# Binding an Acidic Surface with Aromatic Side Chains

The site considered here, on a DUF2293 domain-containing protein from Hyphomicrobiales, mixes aromatic rings and a leucine with aspartates and glutamates. The nonpolar groups favor burial, whereas carboxylates are costly to remove from water unless they receive polar partners. A binder has to cover the former while satisfying the latter.

Nothing described here was measured experimentally; the structures and the effects on binding are all computed predictions.

Target sequence: MATERQRAIDRAMRATTPRIPYLDAETVRSAARSRHLRTVGPDQAFWLAAIAHIRHSYTDYDQLRDEGYDRDAALYFILDAINDVLDRWGSTRRLDSYPEAESEDGVPPPSVRSLGA

Starting minibinder, 93 residues: SLGREALKQLKASLLDAQVAIIRSFKASGSTDTEPPIRAFERARDAALAAVERSIASLSEAERREVRRKAREVVRIVRSAFLKYLERTLRAMQ

Predicted starting complex, target first:
């Protein structure tokens, strides 16, 4: 049964990546519903899940890190591979050469982070 | 665009080259870093020549901009290569 958030994620996927293959779409849809992505809006959850999925499934990121490239270098080299996948999916968005967020998985830092505990 | 594709190919070519260069360096058992650096310089020159061929049909202004960006790509990639080479050397010792 689809929730409103699930429908919003599906709308973002259709609008942003209309040619995403079925199996990739299922993976991204599932990842976008993960617990750690519920703190952001559904459009952002879709985008972060899509980028993380592409990074792990369609690039050599993990291999580059294992060979000795630091995170910044590995990300630099795989950026074009991510954008090539996005192009094949008909994406209306691209990942820029200088990502704004400094999160490892593309999840933005919380906008209000006060340790009230 | 044709310029963006040329720059993407430049990055891809240099990545493929330096991974191959470092793997060959590991296999050699040598700690002399001069041969892998010279191999990288040869790969750089070949990849830049390919960029020139790829952009020959662009306007002069467009070619100038691609060359500027290509120099930036080379600077960044060379830095990554040298760090990777140094980490590899350290791991061999």
């Amino acid at each position: 049964m689809a929730t409103e958030r699930q429908r919003a994620i599906d709308r973002a996927m259709r609008a942003t990546t209309p040619r995403i293959p079925y199996l990739d779409a299922e993976t991204v849809r599932s990842a976008a519903r993960s617990r750690h992505l519920r703190t952001v809006g559904p459009d952002q959850a879709f985008w972060l899940a899509a980028i993380a999925h592409i990074r792990h499934s369609y690039t050599d990121y993990d291999q580059l890190r294992d060979e000795g490239y630091d995170r910044d270098a590995a990300l630099y080299f795989i950026l074009d591979a991510i954008n090539d996948v996005l192009d094949r999916w008909g994406s209306t968005r691209r990942l820029d050469s200088y990502p704004e967020a400094e999160s490892e998985d593309g999840v933005p830092p919380p906008s209000v982070r006060s340790l009230g505990a | 665009s044709l310029g963006r594709e040329a720059l993407k190919q430049l990055k891809a070519s240099l990545l493929d080259a330096q991974v191959a260069i470092i793997r060959s360096f590991k296999a050699s058992g040598s700690t002399d870093t001069e041969p892998p650096i010279r191999a990288f310089e040869r790969a750089r020159d070949a990849a830049l020549a390919a960029v020139e061929r790829s952009i020959a049909s662009l306007s002069e202004a467009e070619r100038r901009e691609v060359r500027r960006k290509a120099r930036e790509v080379v600077r960044i990639v060379r830095s990554a290569f040298l760090k990777y080479l140094e980490r590899t050397l350290r791991a061999m010792q």

The binder faced the target with helices 1 and 3. Every substitution below refers to the binder, and each variant was built from and compared with the running best, initially the starting design.

## 1. Gln18Tyr

Binder Gln18, on helix 1, lay against target Tyr69 and formed a hydrogen bond with it. The tyrosine variant scored below the running best. It had no reliable modelled pose, so its contacts were unknown, but a rigid ring may have been unable to reproduce glutamine's bonding geometry.

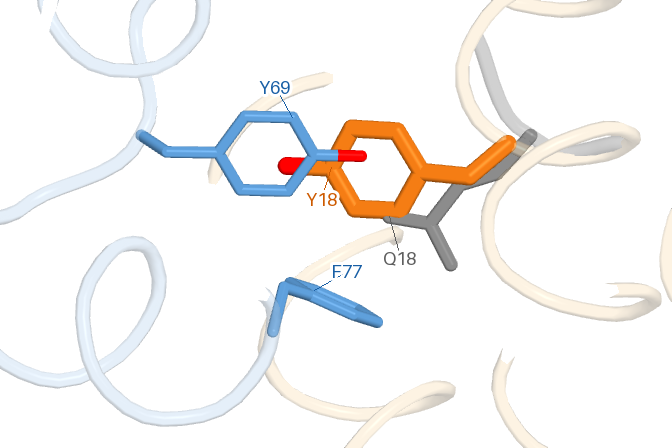
Gln18Tyr laid onto the earlier pose near target Tyr69 and Phe77, with the old side chain gray, the new one orange and target residues blue. Only one of the repeated predictions is pictured each time, with dashes for its possible hydrogen bonds; the text goes by what most predictions agree on, which may be fewer bonds.

## 2. Lys11His + Leu15Phe + Lys26Ile

On helix 1, binder Lys11 rested on target Tyr76, hydrogen-bonded to its backbone and formed a salt bridge with target Asp80. Binder Leu15 nestled among target Leu64, Tyr69 and Phe77, while binder Lys26 only grazed target Glu67.

The combination was predicted to destabilize the complex. Its placement was uncertain, and lost charge or added bulk could each have contributed.

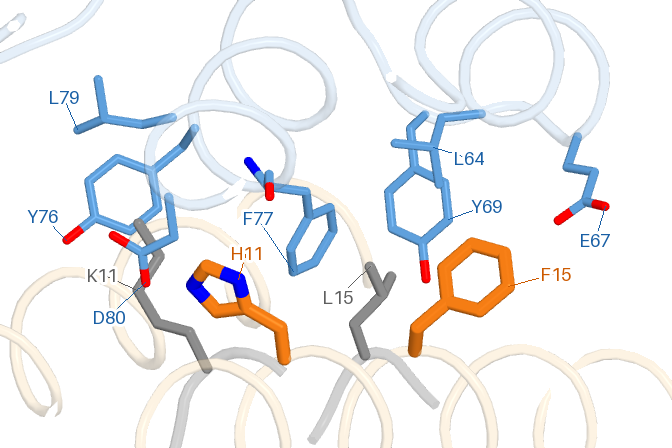
Lys11His and Leu15Phe with target Leu64, Tyr69, Tyr76, Phe77 and Asp80.

## 3. Lys8Gly

Binder Lys8, early in helix 1, leaned on target Asp80 and made a salt bridge with target Asp84. Glycine scored below the running best and gave no dependable pose. Removing the side chain eliminates the charge and also makes a helix more costly to form, so either effect was a plausible cause.

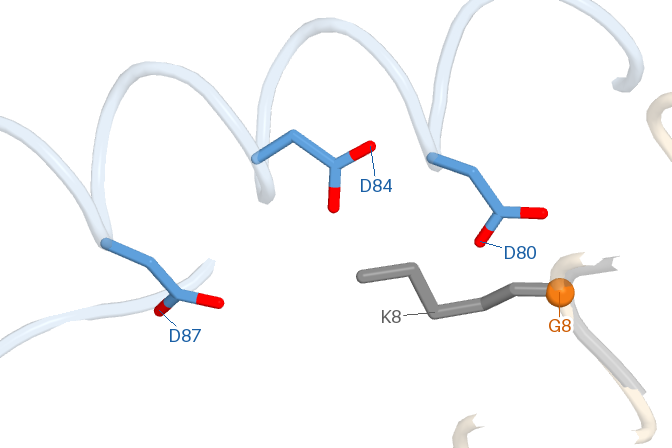
Lys8Gly overlaid on the earlier pose beside target Asp80, Asp84 and Asp87.

## 4. Lys11His + Leu15Asp + Val77Ala

Binder Lys11 paired with target Asp80, while binder Leu15 and Val77, the latter on helix 3, both touched target Phe77. This variant scored below the running best, with its binding mode unresolved. Aspartate seemed ill suited to a nonpolar patch bordered by acids, although its effect was not isolated.

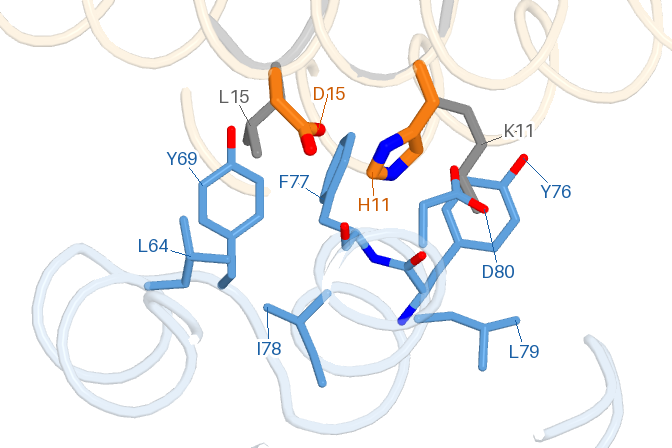
Lys11His and Leu15Asp on the earlier pose, near target Leu64, Tyr76, Phe77 and Asp80.

## 5. Leu15Arg + Glu72Leu + Ile76Glu

Binder Leu15 covered the target's nonpolar patch. On helix 3, binder Glu72 had no consistent partner, and binder Ile76 sat against target Tyr76. Together the substitutions were predicted to destabilize the complex. No clear arrangement emerged, perhaps because two hydrophobic contact residues had become charged.

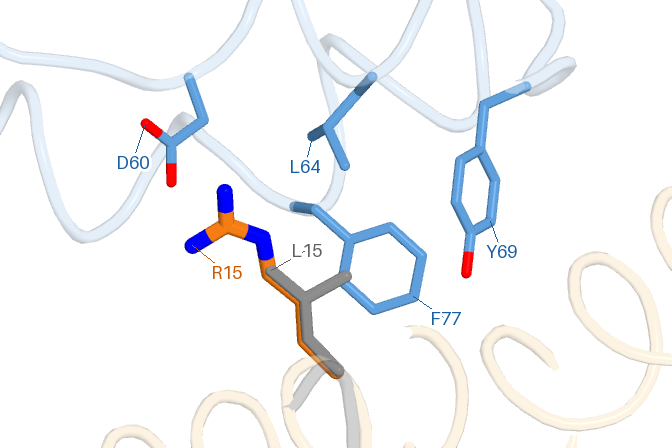
Leu15Arg superimposed on the earlier pose with target Asp60, Leu64, Tyr69 and Phe77.

## 6. Arg23Val

Binder Arg23, on helix 1, formed a salt bridge with target Glu67. With valine there, the design scored below the running best and could not be placed with confidence. Valine cannot pair with a carboxylate, which suggested that the starting design benefited from a positive charge near this acid.

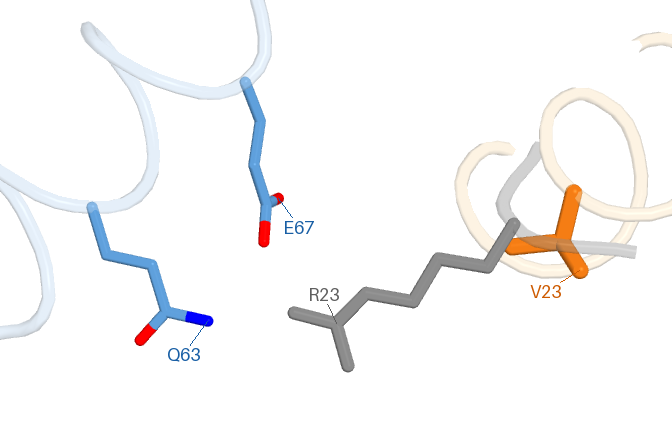
Arg23Val beside target Gln63 and Glu67.

## 7. Lys8Asn + Lys11Tyr + Gln18Leu

Binder Lys8 and Lys11 paired with target Asp84 and Asp80, respectively, and binder Gln18 bonded to target Tyr69. The prediction was a destabilized complex, without a trustworthy pose. Losing both positive charges was a reasonable explanation, but the result could not establish the effect of any one substitution.

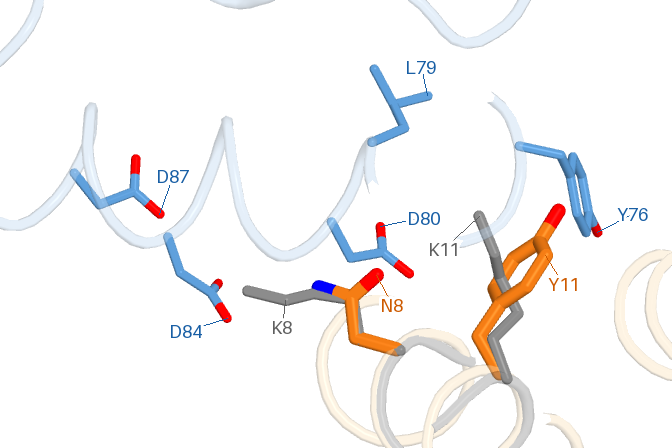
Lys8Asn and Lys11Tyr laid onto the earlier pose near target Tyr76, Asp80 and Asp84.

## 8. Leu15Tyr

Binder Leu15, in contact with target Leu64, Tyr69 and Phe77, was here replaced alone. Tyrosine scored below the running best. Its contacts could not be assigned, though the larger ring and its hydroxyl probably fitted this nonpolar space less well.

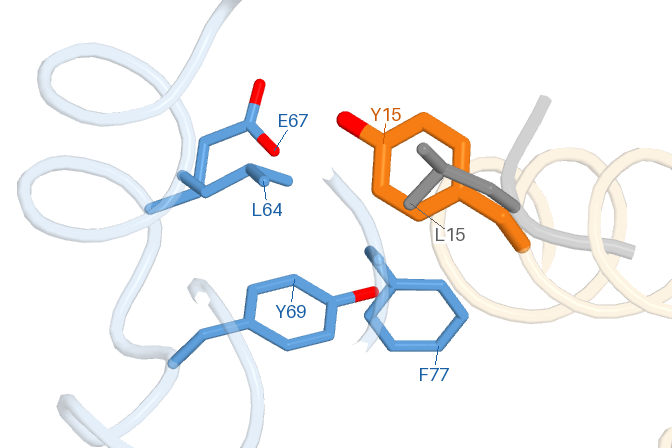
Leu15Tyr among target Leu64, Glu67, Tyr69 and Phe77.

## 9. Gln18Met

Methionine replaced binder Gln18, the hydrogen-bonding partner of target Tyr69. The substitution was predicted to destabilize the complex and left the pose in doubt. A flexible thioether may have given up the amide's bond without providing enough packing in return.

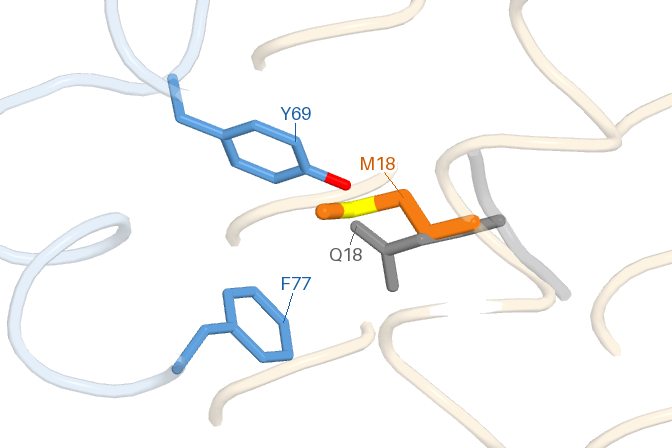
Gln18Met overlaid on the earlier pose with target Tyr69 and Phe77.

## 10. Lys11His + Leu15Trp + Val19Asn

Along helix 1, binder Lys11 engaged target Tyr76 and Asp80, binder Leu15 met the nonpolar patch, and binder Val19 brushed target Glu67 and Tyr69. The variant scored below the running best, and its interface was poorly defined. Crowding by tryptophan was one possible cause, and loss of the lysine another.

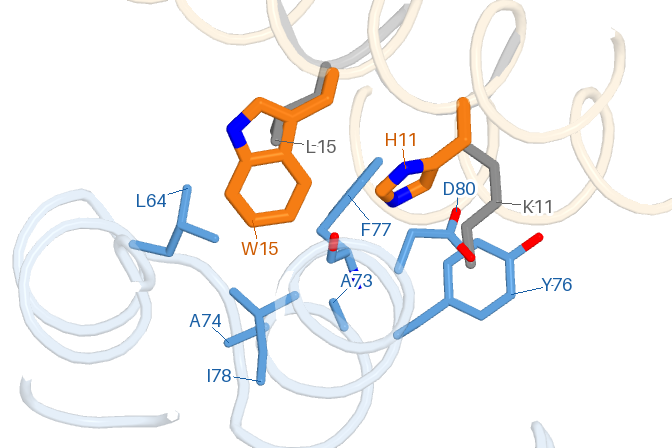
Lys11His and Leu15Trp on the earlier pose beside target Leu64, Tyr76, Phe77 and Asp80.

## 11. Lys11His + Val19Tyr + Val73Ile

Binder Lys11 held its salt bridge to target Asp80. The two binder valines made only marginal contact, Val19 with target Glu67 and Tyr69, and Val73, on helix 3, with target Tyr76.

This set was predicted to destabilize the complex and yielded no firm pose. Histidine, shorter than lysine and mostly neutral, might have failed to maintain the bridge, but it was not tested alone.

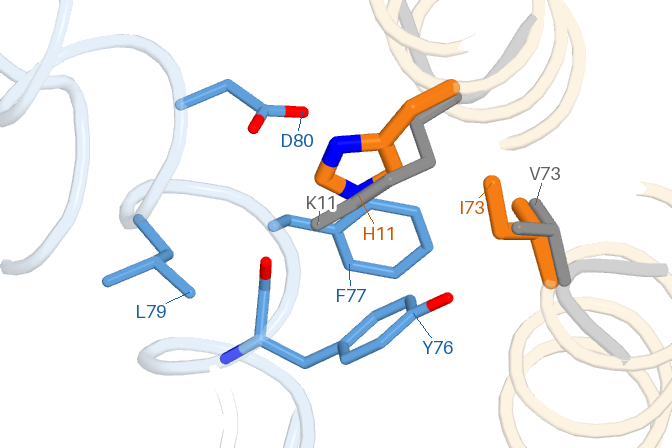
Lys11His and Val73Ile superimposed on the earlier pose near target Tyr76, Phe77 and Asp80.

## 12. Val19Tyr

Only binder Val19 changed, at the fringe of target Glu67 and Tyr69. On its own, tyrosine scored below the running best. No usable contacts were available to explain why, but simply adding an aromatic ring did not help.

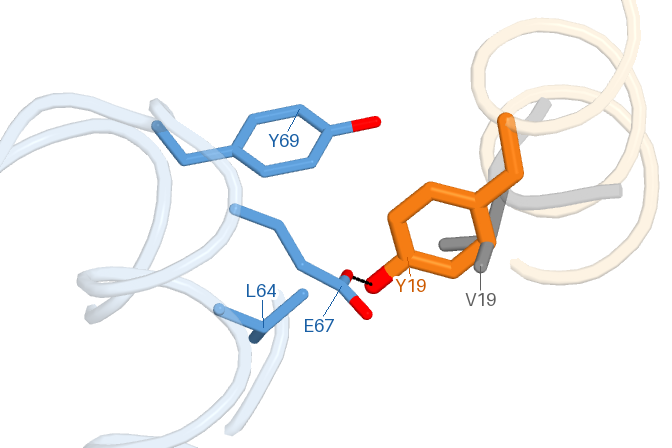
Val19Tyr with target Leu64, Glu67 and Tyr69.

## 13. Gln18Lys

Lysine put a positive charge where binder Gln18 had met target Tyr69. It was predicted to destabilize the complex, and the binder's position was uncertain. Since the glutamine had contacted a ring and no carboxylate, the new charge may have lacked a partner despite the acidic surroundings.

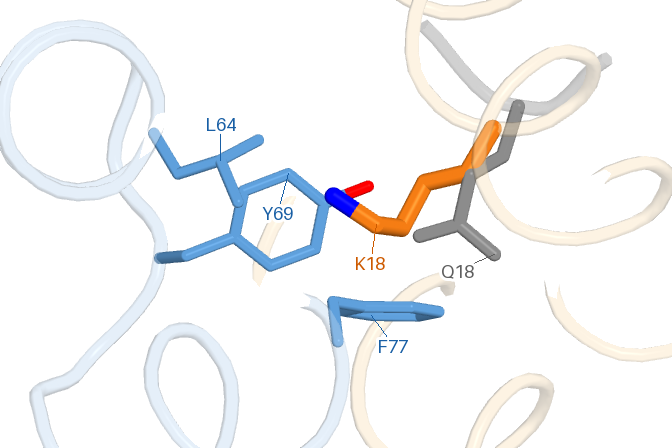
Gln18Lys laid onto the earlier pose near target Leu64, Tyr69 and Phe77.

## 14. Gln18Leu

Leucine alone replaced binder Gln18, removing the amide that bonded to target Tyr69. The variant scored far above the running best and took its place.

Binder Leu18 lay against target Tyr69 and Phe77, and the pose shifted. Binder Val19 reached target Phe77, while binder Lys26 and Tyr84 gained hydrogen bonds to the backbones of target Glu67 and Asp70, respectively. In exchange, binder Lys11 lost its bridge to target Asp80, binder Val77 drew away from target Phe77, and binder Tyr84 stopped packing against target Glu67.

Compact, branched leucine may have suited this shifted arrangement in a way that tyrosine, methionine and lysine did not. Its benefit had presumably been masked in variant 7 by the two lysine replacements.

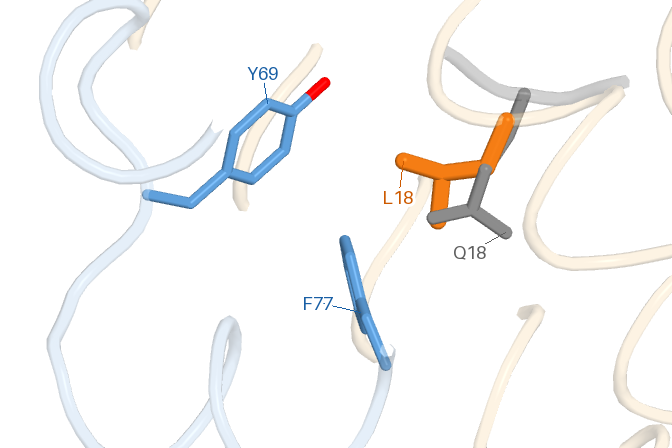
Gln18Leu with target Tyr69 and Phe77, the old binder laid onto the new pose.

## 15. Val19Arg + Val77Ser + Tyr84Leu

Binder Val19 now touched target Phe77, and binder Val77 skimmed target Tyr76. Binder Tyr84, on helix 3, rested on target Tyr69 and Ala73 and hydrogen-bonded to target Asp70. The combination was predicted to stabilize the complex and became the running best.

The pose moved again. Binder Arg19 formed salt bridges with target Asp60 and Glu67 while lying along target Leu64 and Tyr69. Binder Ser77 met target Phe77, and binder Leu84 covered target Gly68 and Tyr69. Binder Lys11 regained target Asp80 and reached target Phe77, binder Arg23 lost its bridge to target Glu67, and binder Arg87 traded a bridge with target Asp70 for a backbone hydrogen bond to target Gly68.

Arginine's nonpolar stem and charged tip plausibly matched this mixed surface, but the gain belonged to the three substitutions jointly.

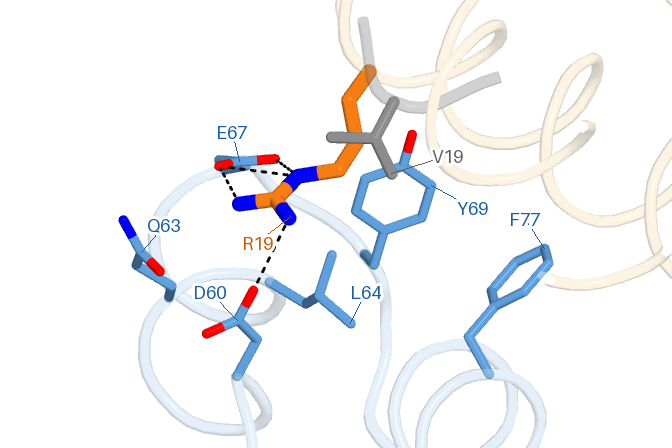
Val19Arg among target Asp60, Leu64, Glu67, Tyr69 and Phe77.

## 16. Leu18Gln

Binder Leu18, by now packed only against target Phe77, was changed back to glutamine. The reversal scored above the running best and was carried forward.

Binder Gln18 again lay on target Tyr69 and hydrogen-bonded to it, and binder Ala80 gained contact with target Phe77. The preference at position 18 evidently depended on its neighbors: once positions 19, 77 and 84 had changed, the amide's bond may have been worth more than leucine's remaining contact.

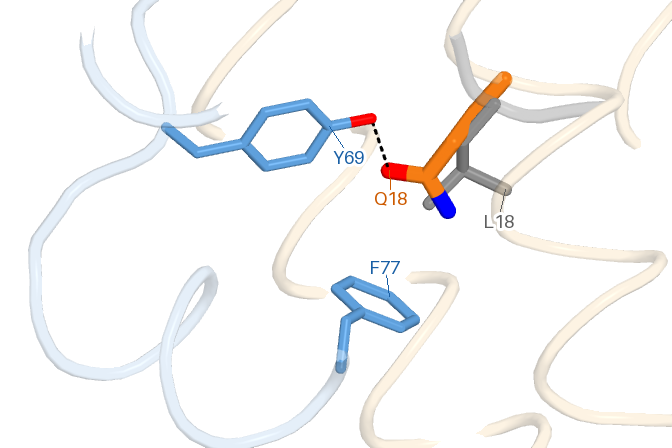
Leu18Gln beside target Tyr69 and Phe77.

## 17. Leu15Phe

Binder Leu15 sat against target Leu64 and Phe77. Phenylalanine was predicted to destabilize the complex greatly. The ring touched the same two residues, but binder Lys11 lost its salt bridge with target Asp80. Extra bulk may have disturbed the fit along the helix; the lost bridge alone was an incomplete explanation, since variant 14 had improved without it.

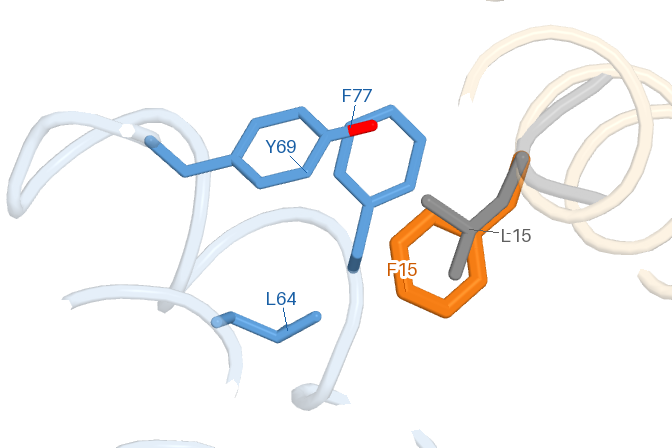
Leu15Phe near target Leu64, Tyr69 and Phe77, with the old binder overlaid on the new pose.

## 18. Lys11Pro

Binder Lys11 stretched across target Tyr76 and Phe77, bonded to the former's backbone and paired with target Asp80. Proline scored below the running best. It kept only faint contact with the two aromatic residues, so the loss probably reflected missing polar bonds and packing, perhaps compounded by proline's tendency to disrupt helices.

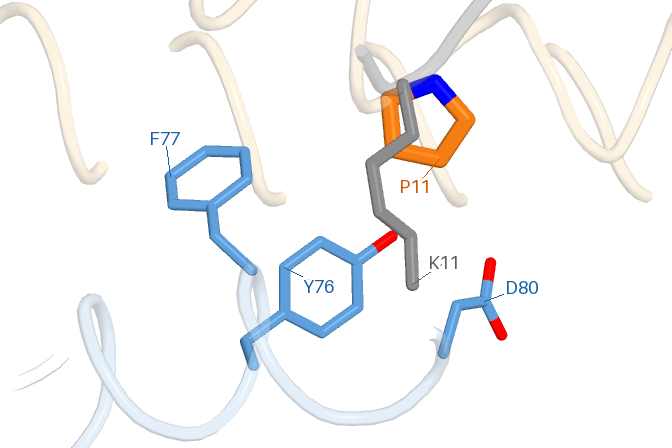
Lys11Pro with target Tyr76, Phe77 and Asp80.

## 19. Leu15Val + Gln18Ile + Arg19Met

Binder Leu15 contacted target Leu64 and Phe77, binder Gln18 bonded to target Tyr69, and binder Arg19 bridged target Asp60 and Glu67. The variant scored far below the running best, with no credible pose. The new side chains could supply none of those polar bonds, and two β-branched residues may have weakened the helix, though these effects could not be separated.

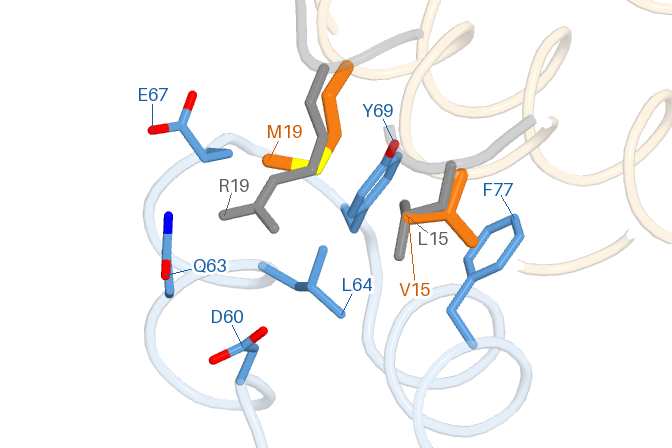
Leu15Val and Arg19Met among target Asp60, Leu64, Glu67, Tyr69 and Phe77.

## The overall best design

Variant 16 was the overall best. It differed from the starting design by Val19Arg + Val77Ser + Tyr84Leu, scored far above it and had a confidently predicted interface.

Its sequence: SLGREALKQLKASLLDAQRAIIRSFKASGSTDTEPPIRAFERARDAALAAVERSIASLSEAERREVRRKAREVVRISRSAFLKLLERTLRAMQ

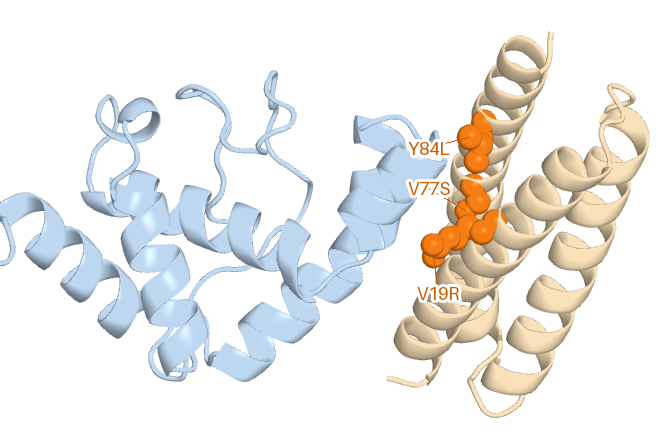
The whole final complex, with the target pale blue, the binder pale orange and side chains that differ from the start as orange spheres.

## What this target wants from a binder

The predictions favored a helix 1 that combined nonpolar packing with well-placed positive charge. Binder Lys8 and Lys11 served target Asp84 and Asp80, and binder Arg19 spanned target Asp60 and Glu67. Between them, binder position 15 favored leucine against target Leu64 and Phe77. Position 18 favored glutamine bonded to target Tyr69 in the final setting, but leucine in the starting one.

On helix 3, the favored design used small or aliphatic side chains against the rings: binder Ile76 on target Tyr76, binder Ser77 and Ala80 on target Phe77, and binder Leu84 on the target's Gly68–Tyr69 loop, whose backbone also bonded to binder Arg87. These roles were less certain, because none was tested by a single substitution.

The predictions argued against aromatic residues at binder positions 15, 18 and 19, against glycine or proline in place of the interface lysines, and, more tentatively, against charge on the nonpolar patch. They favored long basic side chains where the tip could reach a carboxylate and the stem could lie along the target.